Scientist: The target is an RNA polymerase sigma-70 region 4 domain-containing protein, with this sequence: MDFRQRLEELHTIGLLMASFEAELKKDRQLCSSLPSALANVEQAHLKRIEELQGQQQAMLDLISKLDNPTYRRLLLERYQNGRGWKEVADLIGYSLSNTYRLHKKALERLENINEQEAS

The starting design is a 94-residue minibinder: GLTEDEAEELVKRIANPKVSPRIKENIVDAVAAAVRSGRLDAKKMDERFDELLEDGEADDEVKDLARMFKFLVDPDSPAGKIFGEKLKAAREAQ

The predicted pose of the binder on its target:
Amino acid sequence: MDFRQRLEELHTIGLLMASFEAELKKDRQLCSSLPSALANVEQAHLKRIEELQGQQQAMLDLISKLDNPTYRRLLLERYQNGRGWKEVADLIGYSLSNTYRLHKKALERLENINEQEAS
Amino acid sequence: GLTEDEAEELVKRIANPKVSPRIKENIVDAVAAAVRSGRLDAKKMDERFDELLEDGEADDEVKDLARMFKFLVDPDSPAGKIFGEKLKAAREAQ
Repeated sequence: MDFRQRLEELHTIGLLMASFEAELKKDRQLCSSLPSALANVEQAHLKRIEELQGQQQAMLDLISKLDNPTYRRLLLERYQNGRGWKEVADLIGYSLSNTYRLHKKALERLENINEQEAS
Repeated sequence: GLTEDEAEELVKRIANPKVSPRIKENIVDAVAAAVRSGRLDAKKMDERFDELLEDGEADDEVKDLARMFKFLVDPDSPAGKIFGEKLKAAREAQ
């Protein structure tokens, strides 16, 4: 799976997990008097959440290996929290132009870390 | 849970070739489940998936995912029946 694709999917994964967790909570409320039916529905939702959580955690672990805290925050705000570039720039305290330069450097560093761990 | 704006954003990602097939399937499942549970407006989501089916640039994967949504929400709909026939044919080939 492409490294850039995994990074760009991070926000989507969070939304999907929240959605399946909401469905799990509703199913538990509706099936409180039918424990066997609840067990089957609960297992299906839990399995999907577990798979998505594994994908999410793998990417967050890579980001955590960046030794530059500005790079970590830039990538998390952009890719986990889905923020626009102006908002990212405001949050990290840089101009928009410098934020784009930092983004390129952050991606280069993260890609190198990813390649080292794959070998 | 998904807001309506978040769900529309997710549905747009089904047509994005950079999004993995596994994530696209999860999007269809999550949106269909939320429609069936009443968390999302069925008519609005149906229209978003119709747009995918009617898009002349959509490839077979995108169209199949839109039909999967229709099947999960209403297996008797025209697009739902098309997806159901594919499932039946696949099981008979085993």

Where do they meet?

Colleague: Mainly the binder's first two helices lie against a helical surface of the target, where hydrophobic Ile13, Leu15, Leu16 and Phe20 are flanked by charged Glu9, Glu23, Lys26, Arg48 and Glu51. All structures and binding effects here are computed, not measured. Each design is compared with the baseline, the best so far.

Scientist: Binder Glu6, in helix 1, rests against target Leu15. What does E6F do?

Colleague: Predicted affinity falls. Phenylalanine still touches Leu15, so the contacts don't explain the loss.

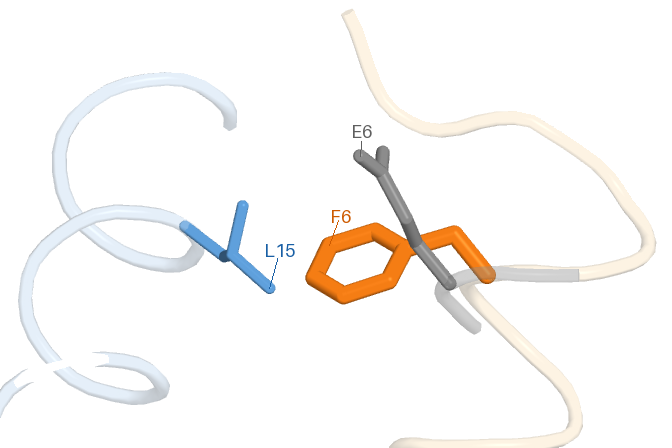
E6F beside target Leu15, with the old side chain gray, the new one orange and target residues blue. In every panel, a dashed line is a polar contact in that particular model; a bond that most other predictions lack is treated as absent in the text.

Scientist: And E6N, a smaller, neutral replacement for that glutamate?

Colleague: Predicted binding is reduced. Asparagine also keeps the Leu15 contact, leaving the cause unclear.

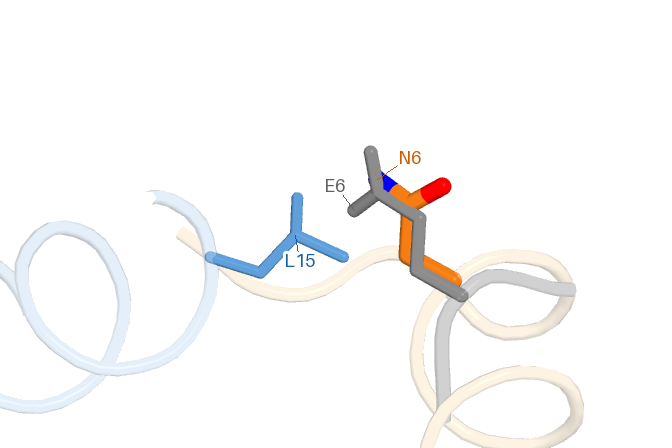
E6N beside target Leu15.

Scientist: In helix 2, binder Ala30 sits against target Phe20. What about A30F?

Colleague: The modelled interface deteriorates sharply. No reliable placement emerges, though I suspect there is too little room for a ring.

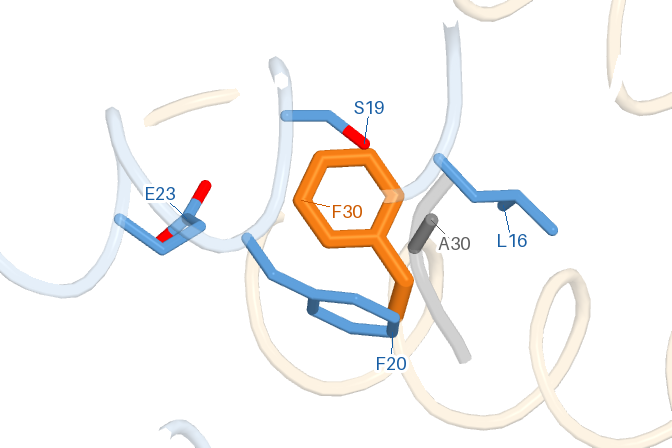
A30F with target Leu16, Ser19, Phe20 and Glu23.

Scientist: A turn along, binder Ala33 touches target Glu23. How does A33K fare?

Colleague: Predicted affinity falls. Lysine could in principle pair with glutamate, but the pose is too uncertain to show that or explain the loss.

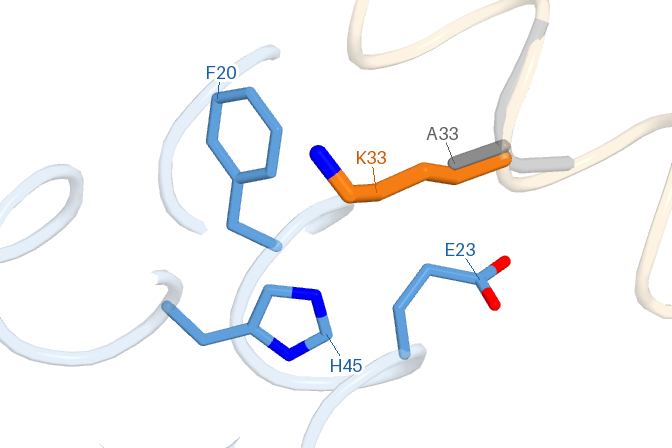
A33K with target Phe20, Glu23 and His45.

Scientist: Binder Arg22, early in helix 2, forms a salt bridge with target Glu51. What happens with R22F?

Colleague: The modelled interface improves, and this becomes the baseline. The ring lies against target Glu51, Leu52 and Gln55, and binder Asn26 also reaches Leu52. Binder Ile23 loses target Leu16, and binder Asp29 packs less against target Arg48. Covering nonpolar surface probably outweighs these losses and the salt bridge.

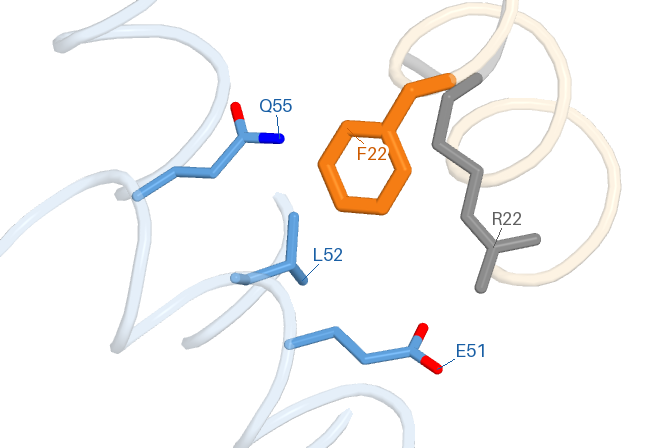
R22F with target Glu51, Leu52 and Gln55.

Scientist: Binder Glu6 now only grazes target Leu15. What about E6M?

Colleague: Predicted binding is essentially unchanged. Methionine hardly reaches Leu15 either, so Glu6 stays.

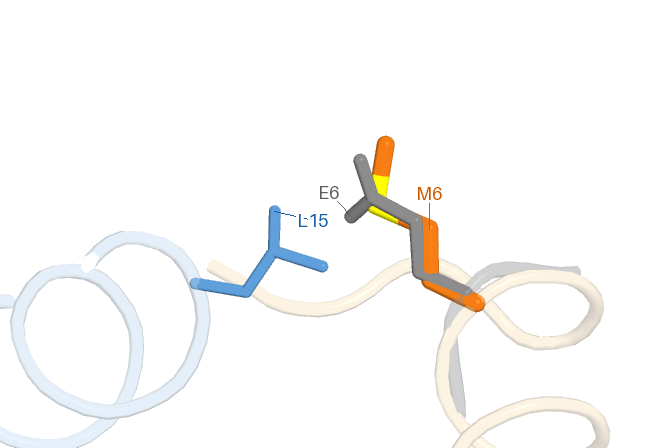
E6M beside target Leu15.

Scientist: Binder Ile23, in helix 2, packs against target Glu9 and Ile13. What does I23Q do?

Colleague: Predicted affinity falls. Glutamine keeps Glu9 and hydrogen-bonds to target Gln55, but loses Ile13, while binder Phe22 comes away from target Glu51, Leu52 and Gln55. Added contacts with target Leu15 and Leu16 don't compensate. The isoleucine may help seat the neighboring ring.

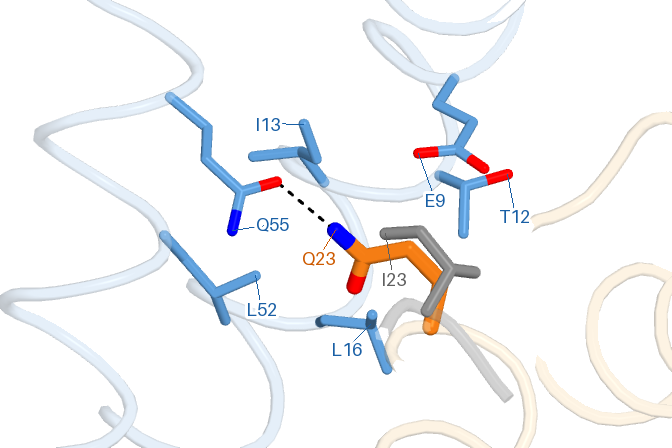
I23Q with target Glu9, Ile13, Leu52, Gln55 and nearby residues.

Scientist: Back at binder Ala30, against target Phe20, how about A30L?

Colleague: The modelled interface deteriorates. Leucine touches target Ser19 and Phe20, and the surrounding contacts shift: binder Leu10 and Ile23 gain some, while Leu2, Ile27 and Asp29 lose some. The extra bulk may disturb how the helix sits.

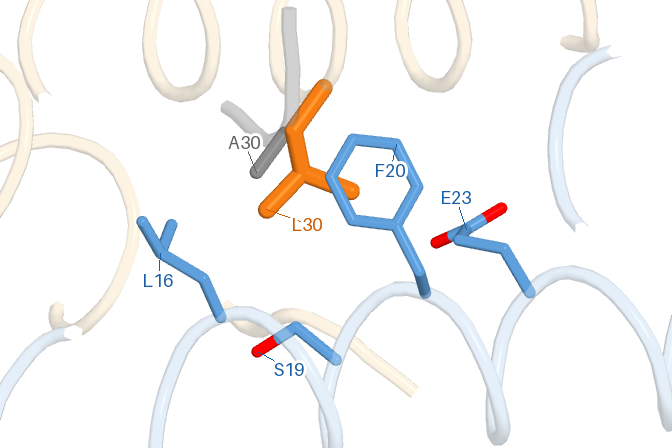
A30L with target Leu16, Ser19, Phe20 and Glu23.

Scientist: Binder Ser37, late in helix 2, hydrogen-bonds to target Glu23. It also touches target Lys26 and bonds to it through the backbone. What about S37E?

Colleague: Predicted binding is greatly reduced. There is no trustworthy pose, but replacing a small hydrogen-bond donor with a carboxylate beside Glu23 plausibly causes repulsion.

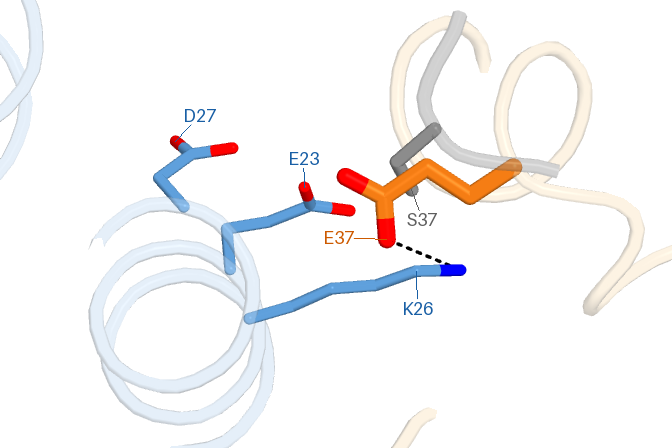
S37E with target Glu23, Lys26 and Asp27.

Scientist: In the following loop, binder Arg39 forms a salt bridge with target Glu23 and a hydrogen bond to target Ala22's backbone. And R39N?

Colleague: Predicted affinity holds about level, so the baseline stands. Asparagine only brushes target Glu23 and Lys26, suggesting that the arginine's bonds add little.

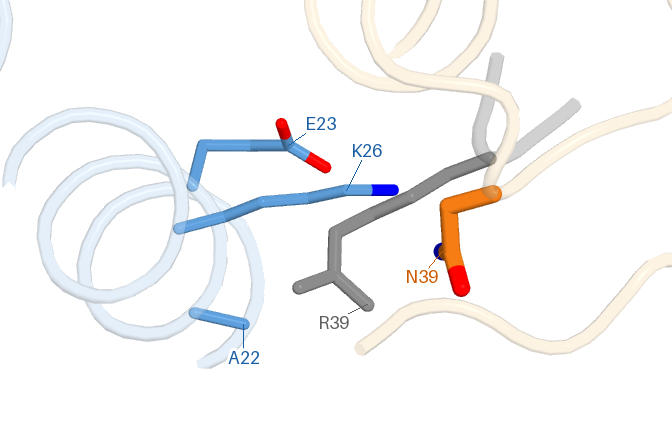
R39N with target Ala22, Glu23 and Lys26.

Scientist: Binder Asp29, midway along helix 2, touches target Phe20 and forms a salt bridge with target Arg48. What does D29H do?

Colleague: Predicted affinity rises, and His29 joins Phe22 in the baseline. Histidine packs against both residues and hydrogen-bonds to Arg48, as binder Asn26 now does too. A ring that offers both packing and polar bonding seems to suit this spot better than a negative charge.

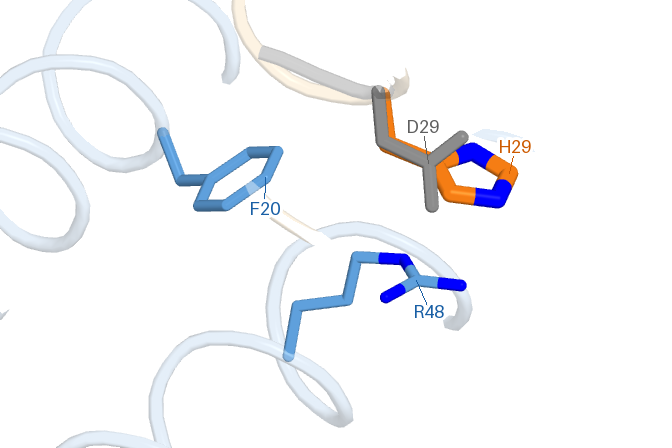
D29H with target Phe20 and Arg48.

Scientist: Binder Ala34, in helix 2, scarcely reaches target Glu23. How does A34L fare?

Colleague: The modelled interface is about the same, so Ala34 stays. Leucine packs against Glu23 and binder Arg13 bonds to target Thr12. However, binder Ser37 loses its backbone bond to target Lys26, and binder Arg39 approaches that like charge. These effects may cancel.

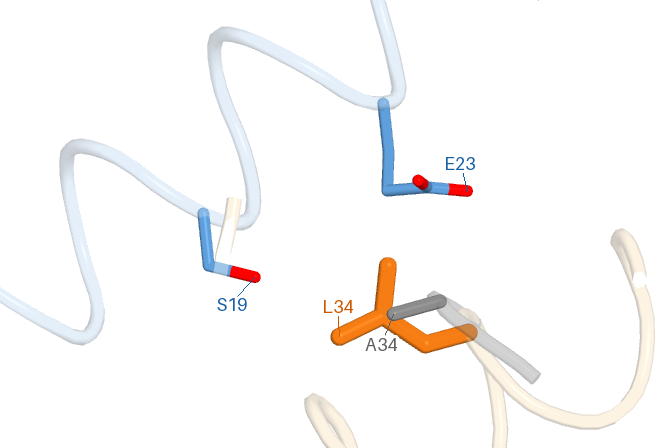
A34L with target Ser19 and Glu23.

Scientist: Binder Ser20, in the loop before helix 2, hydrogen-bonds to target Glu9 through its side chain and backbone. What about S20H?

Colleague: Predicted binding is improved, and His20 is carried forward. It gives up those bonds and rests against target Met1 and Gln5. Binder Arg13 now forms a salt bridge with Glu9 and a hydrogen bond to target Thr12, and binder Phe22 reaches Met1. The gain probably comes from wider packing while Glu9 still has a partner.

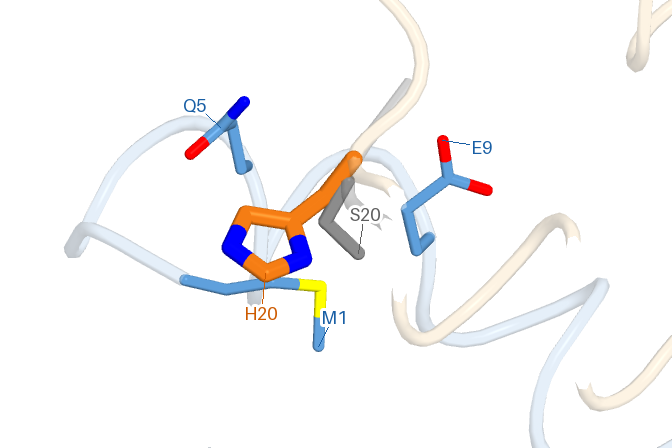
S20H with target Met1, Gln5 and Glu9.

Scientist: Binder Asn26, in helix 2, hydrogen-bonds to target Arg48 and touches target Leu52. What happens with N26A?

Colleague: Predicted affinity falls steeply. Alanine instead touches target Leu16, Phe20 and Ile49, and binder Phe22 loses target Met1. The amide's bond to Arg48 likely helps hold the helix in position, which a methyl group cannot do.

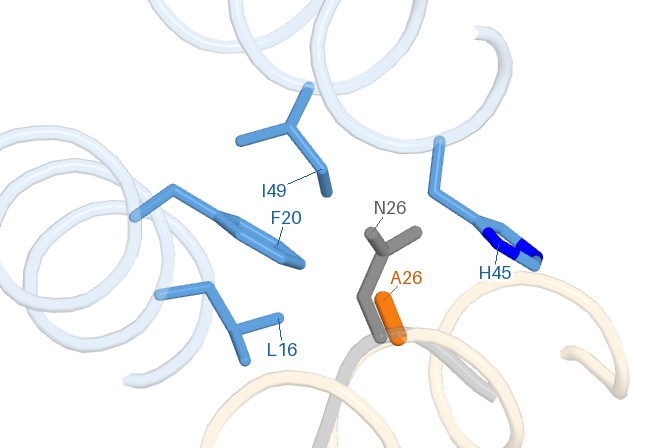
N26A with target Leu16, Phe20, His45 and Ile49, the old binder overlaid on the new pose.

Scientist: Binder Ile23 now contacts target Met1, Glu9 and Ile13. What about I23K?

Colleague: The modelled interface deteriorates severely, with no dependable pose. Taken with the glutamine result, this suggests the position needs hydrophobic packing, despite the nearby Glu9.

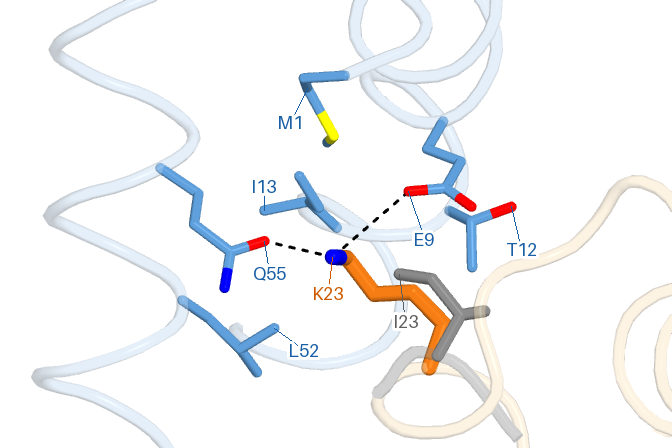
I23K with target Met1, Glu9, Ile13 and nearby residues.

Scientist: Binder Arg39 still pairs with target Glu23. What does R39L do?

Colleague: It leaves predicted binding much as it was, and isn't kept. Leucine lies against target Lys26, binder Ala34's backbone bonds to Glu23, and binder Leu2 touches target Leu15. Again the salt bridge looks dispensable.

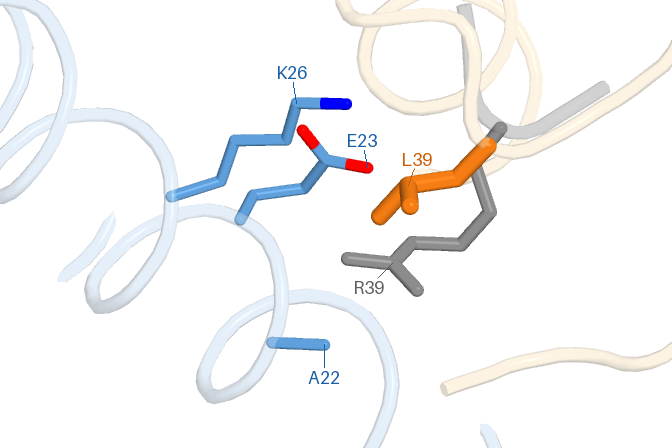
R39L with target Ala22, Glu23 and Lys26.

Scientist: What about A30D, putting an acid where the binder's alanine meets target Phe20?

Colleague: Predicted binding is reduced. Aspartate touches target Leu16 and Phe20 and hydrogen-bonds to target Ser19, while binder Arg13 loses its bond to target Thr12. Every replacement tried here is larger than alanine, so crowding is a plausible common cause, and burying a charge may add to it.

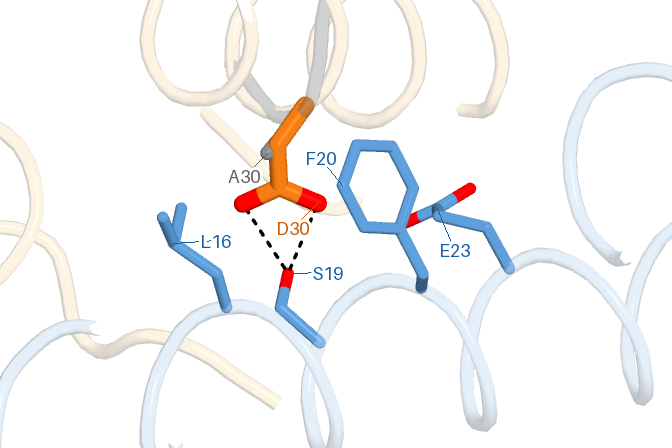
A30D with target Leu16, Ser19, Phe20 and Glu23.

Scientist: Binder Leu10, in helix 1, touches target Thr12. How does L10F fare?

Colleague: There is no appreciable change in predicted affinity, so Leu10 remains. The ring adds target Leu15 and Leu16, but binder Ile27 loses Leu16, so the packing may simply be redistributed.

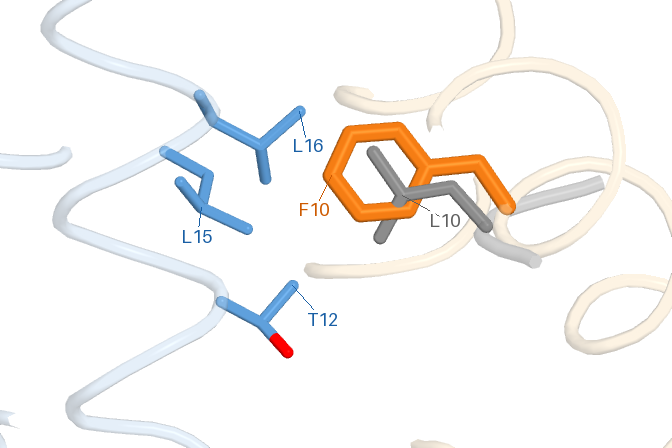
L10F with target Thr12, Leu15 and Leu16.

Scientist: Binder Phe22 lies against target Met1, Glu51, Leu52 and Gln55. What happens with F22G?

Colleague: Predicted affinity falls. Glycine makes no lasting target contact, and binder Asn26 loses Leu52. That supports the value of the ring's packing, though glycine may also loosen the helix.

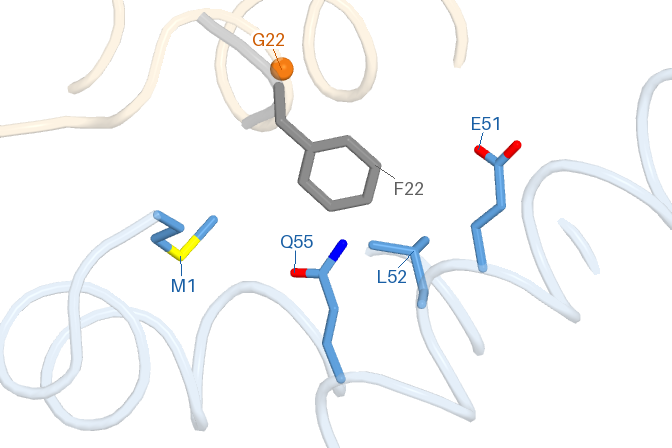
F22G with target Met1, Glu51, Leu52 and Gln55.

Scientist: Which design is best overall?

Colleague: The one combining R22F, D29H and S20H. Its modelled interface is far better than the starting one and is predicted with confidence. Its sequence is: GLTEDEAEELVKRIANPKVHPFIKENIVHAVAAAVRSGRLDAKKMDERFDELLEDGEADDEVKDLARMFKFLVDPDSPAGKIFGEKLKAAREAQ

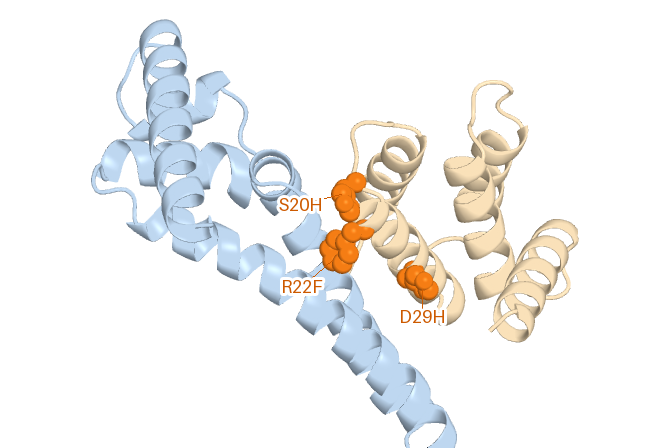
The final complex, target pale blue and binder pale orange, with side chains that differ from the start as orange spheres.

Scientist: So what does this target want from a binder?

Colleague: The predictions favor an interface carried by helix 2 and the loop before it. They favor rings at three binder positions: His20 against target Met1 and Gln5, Phe22 over the patch around target Leu52, and His29 against target Phe20 and Arg48. Binder position 23 suits a hydrophobic side chain against target Ile13, and position 26 a hydrogen-bonding partner for Arg48. Binder Ala30 is best kept small, and Ser37 small and able to bond to target Glu23.

The mutations tried at binder positions 6, 10, 34 and 39 bring no predicted gain. The predictions argue against bulk or charge at 30, glutamine or lysine at 23, lysine at 33, an acid at 37, and trimming the side chains at 22 or 26.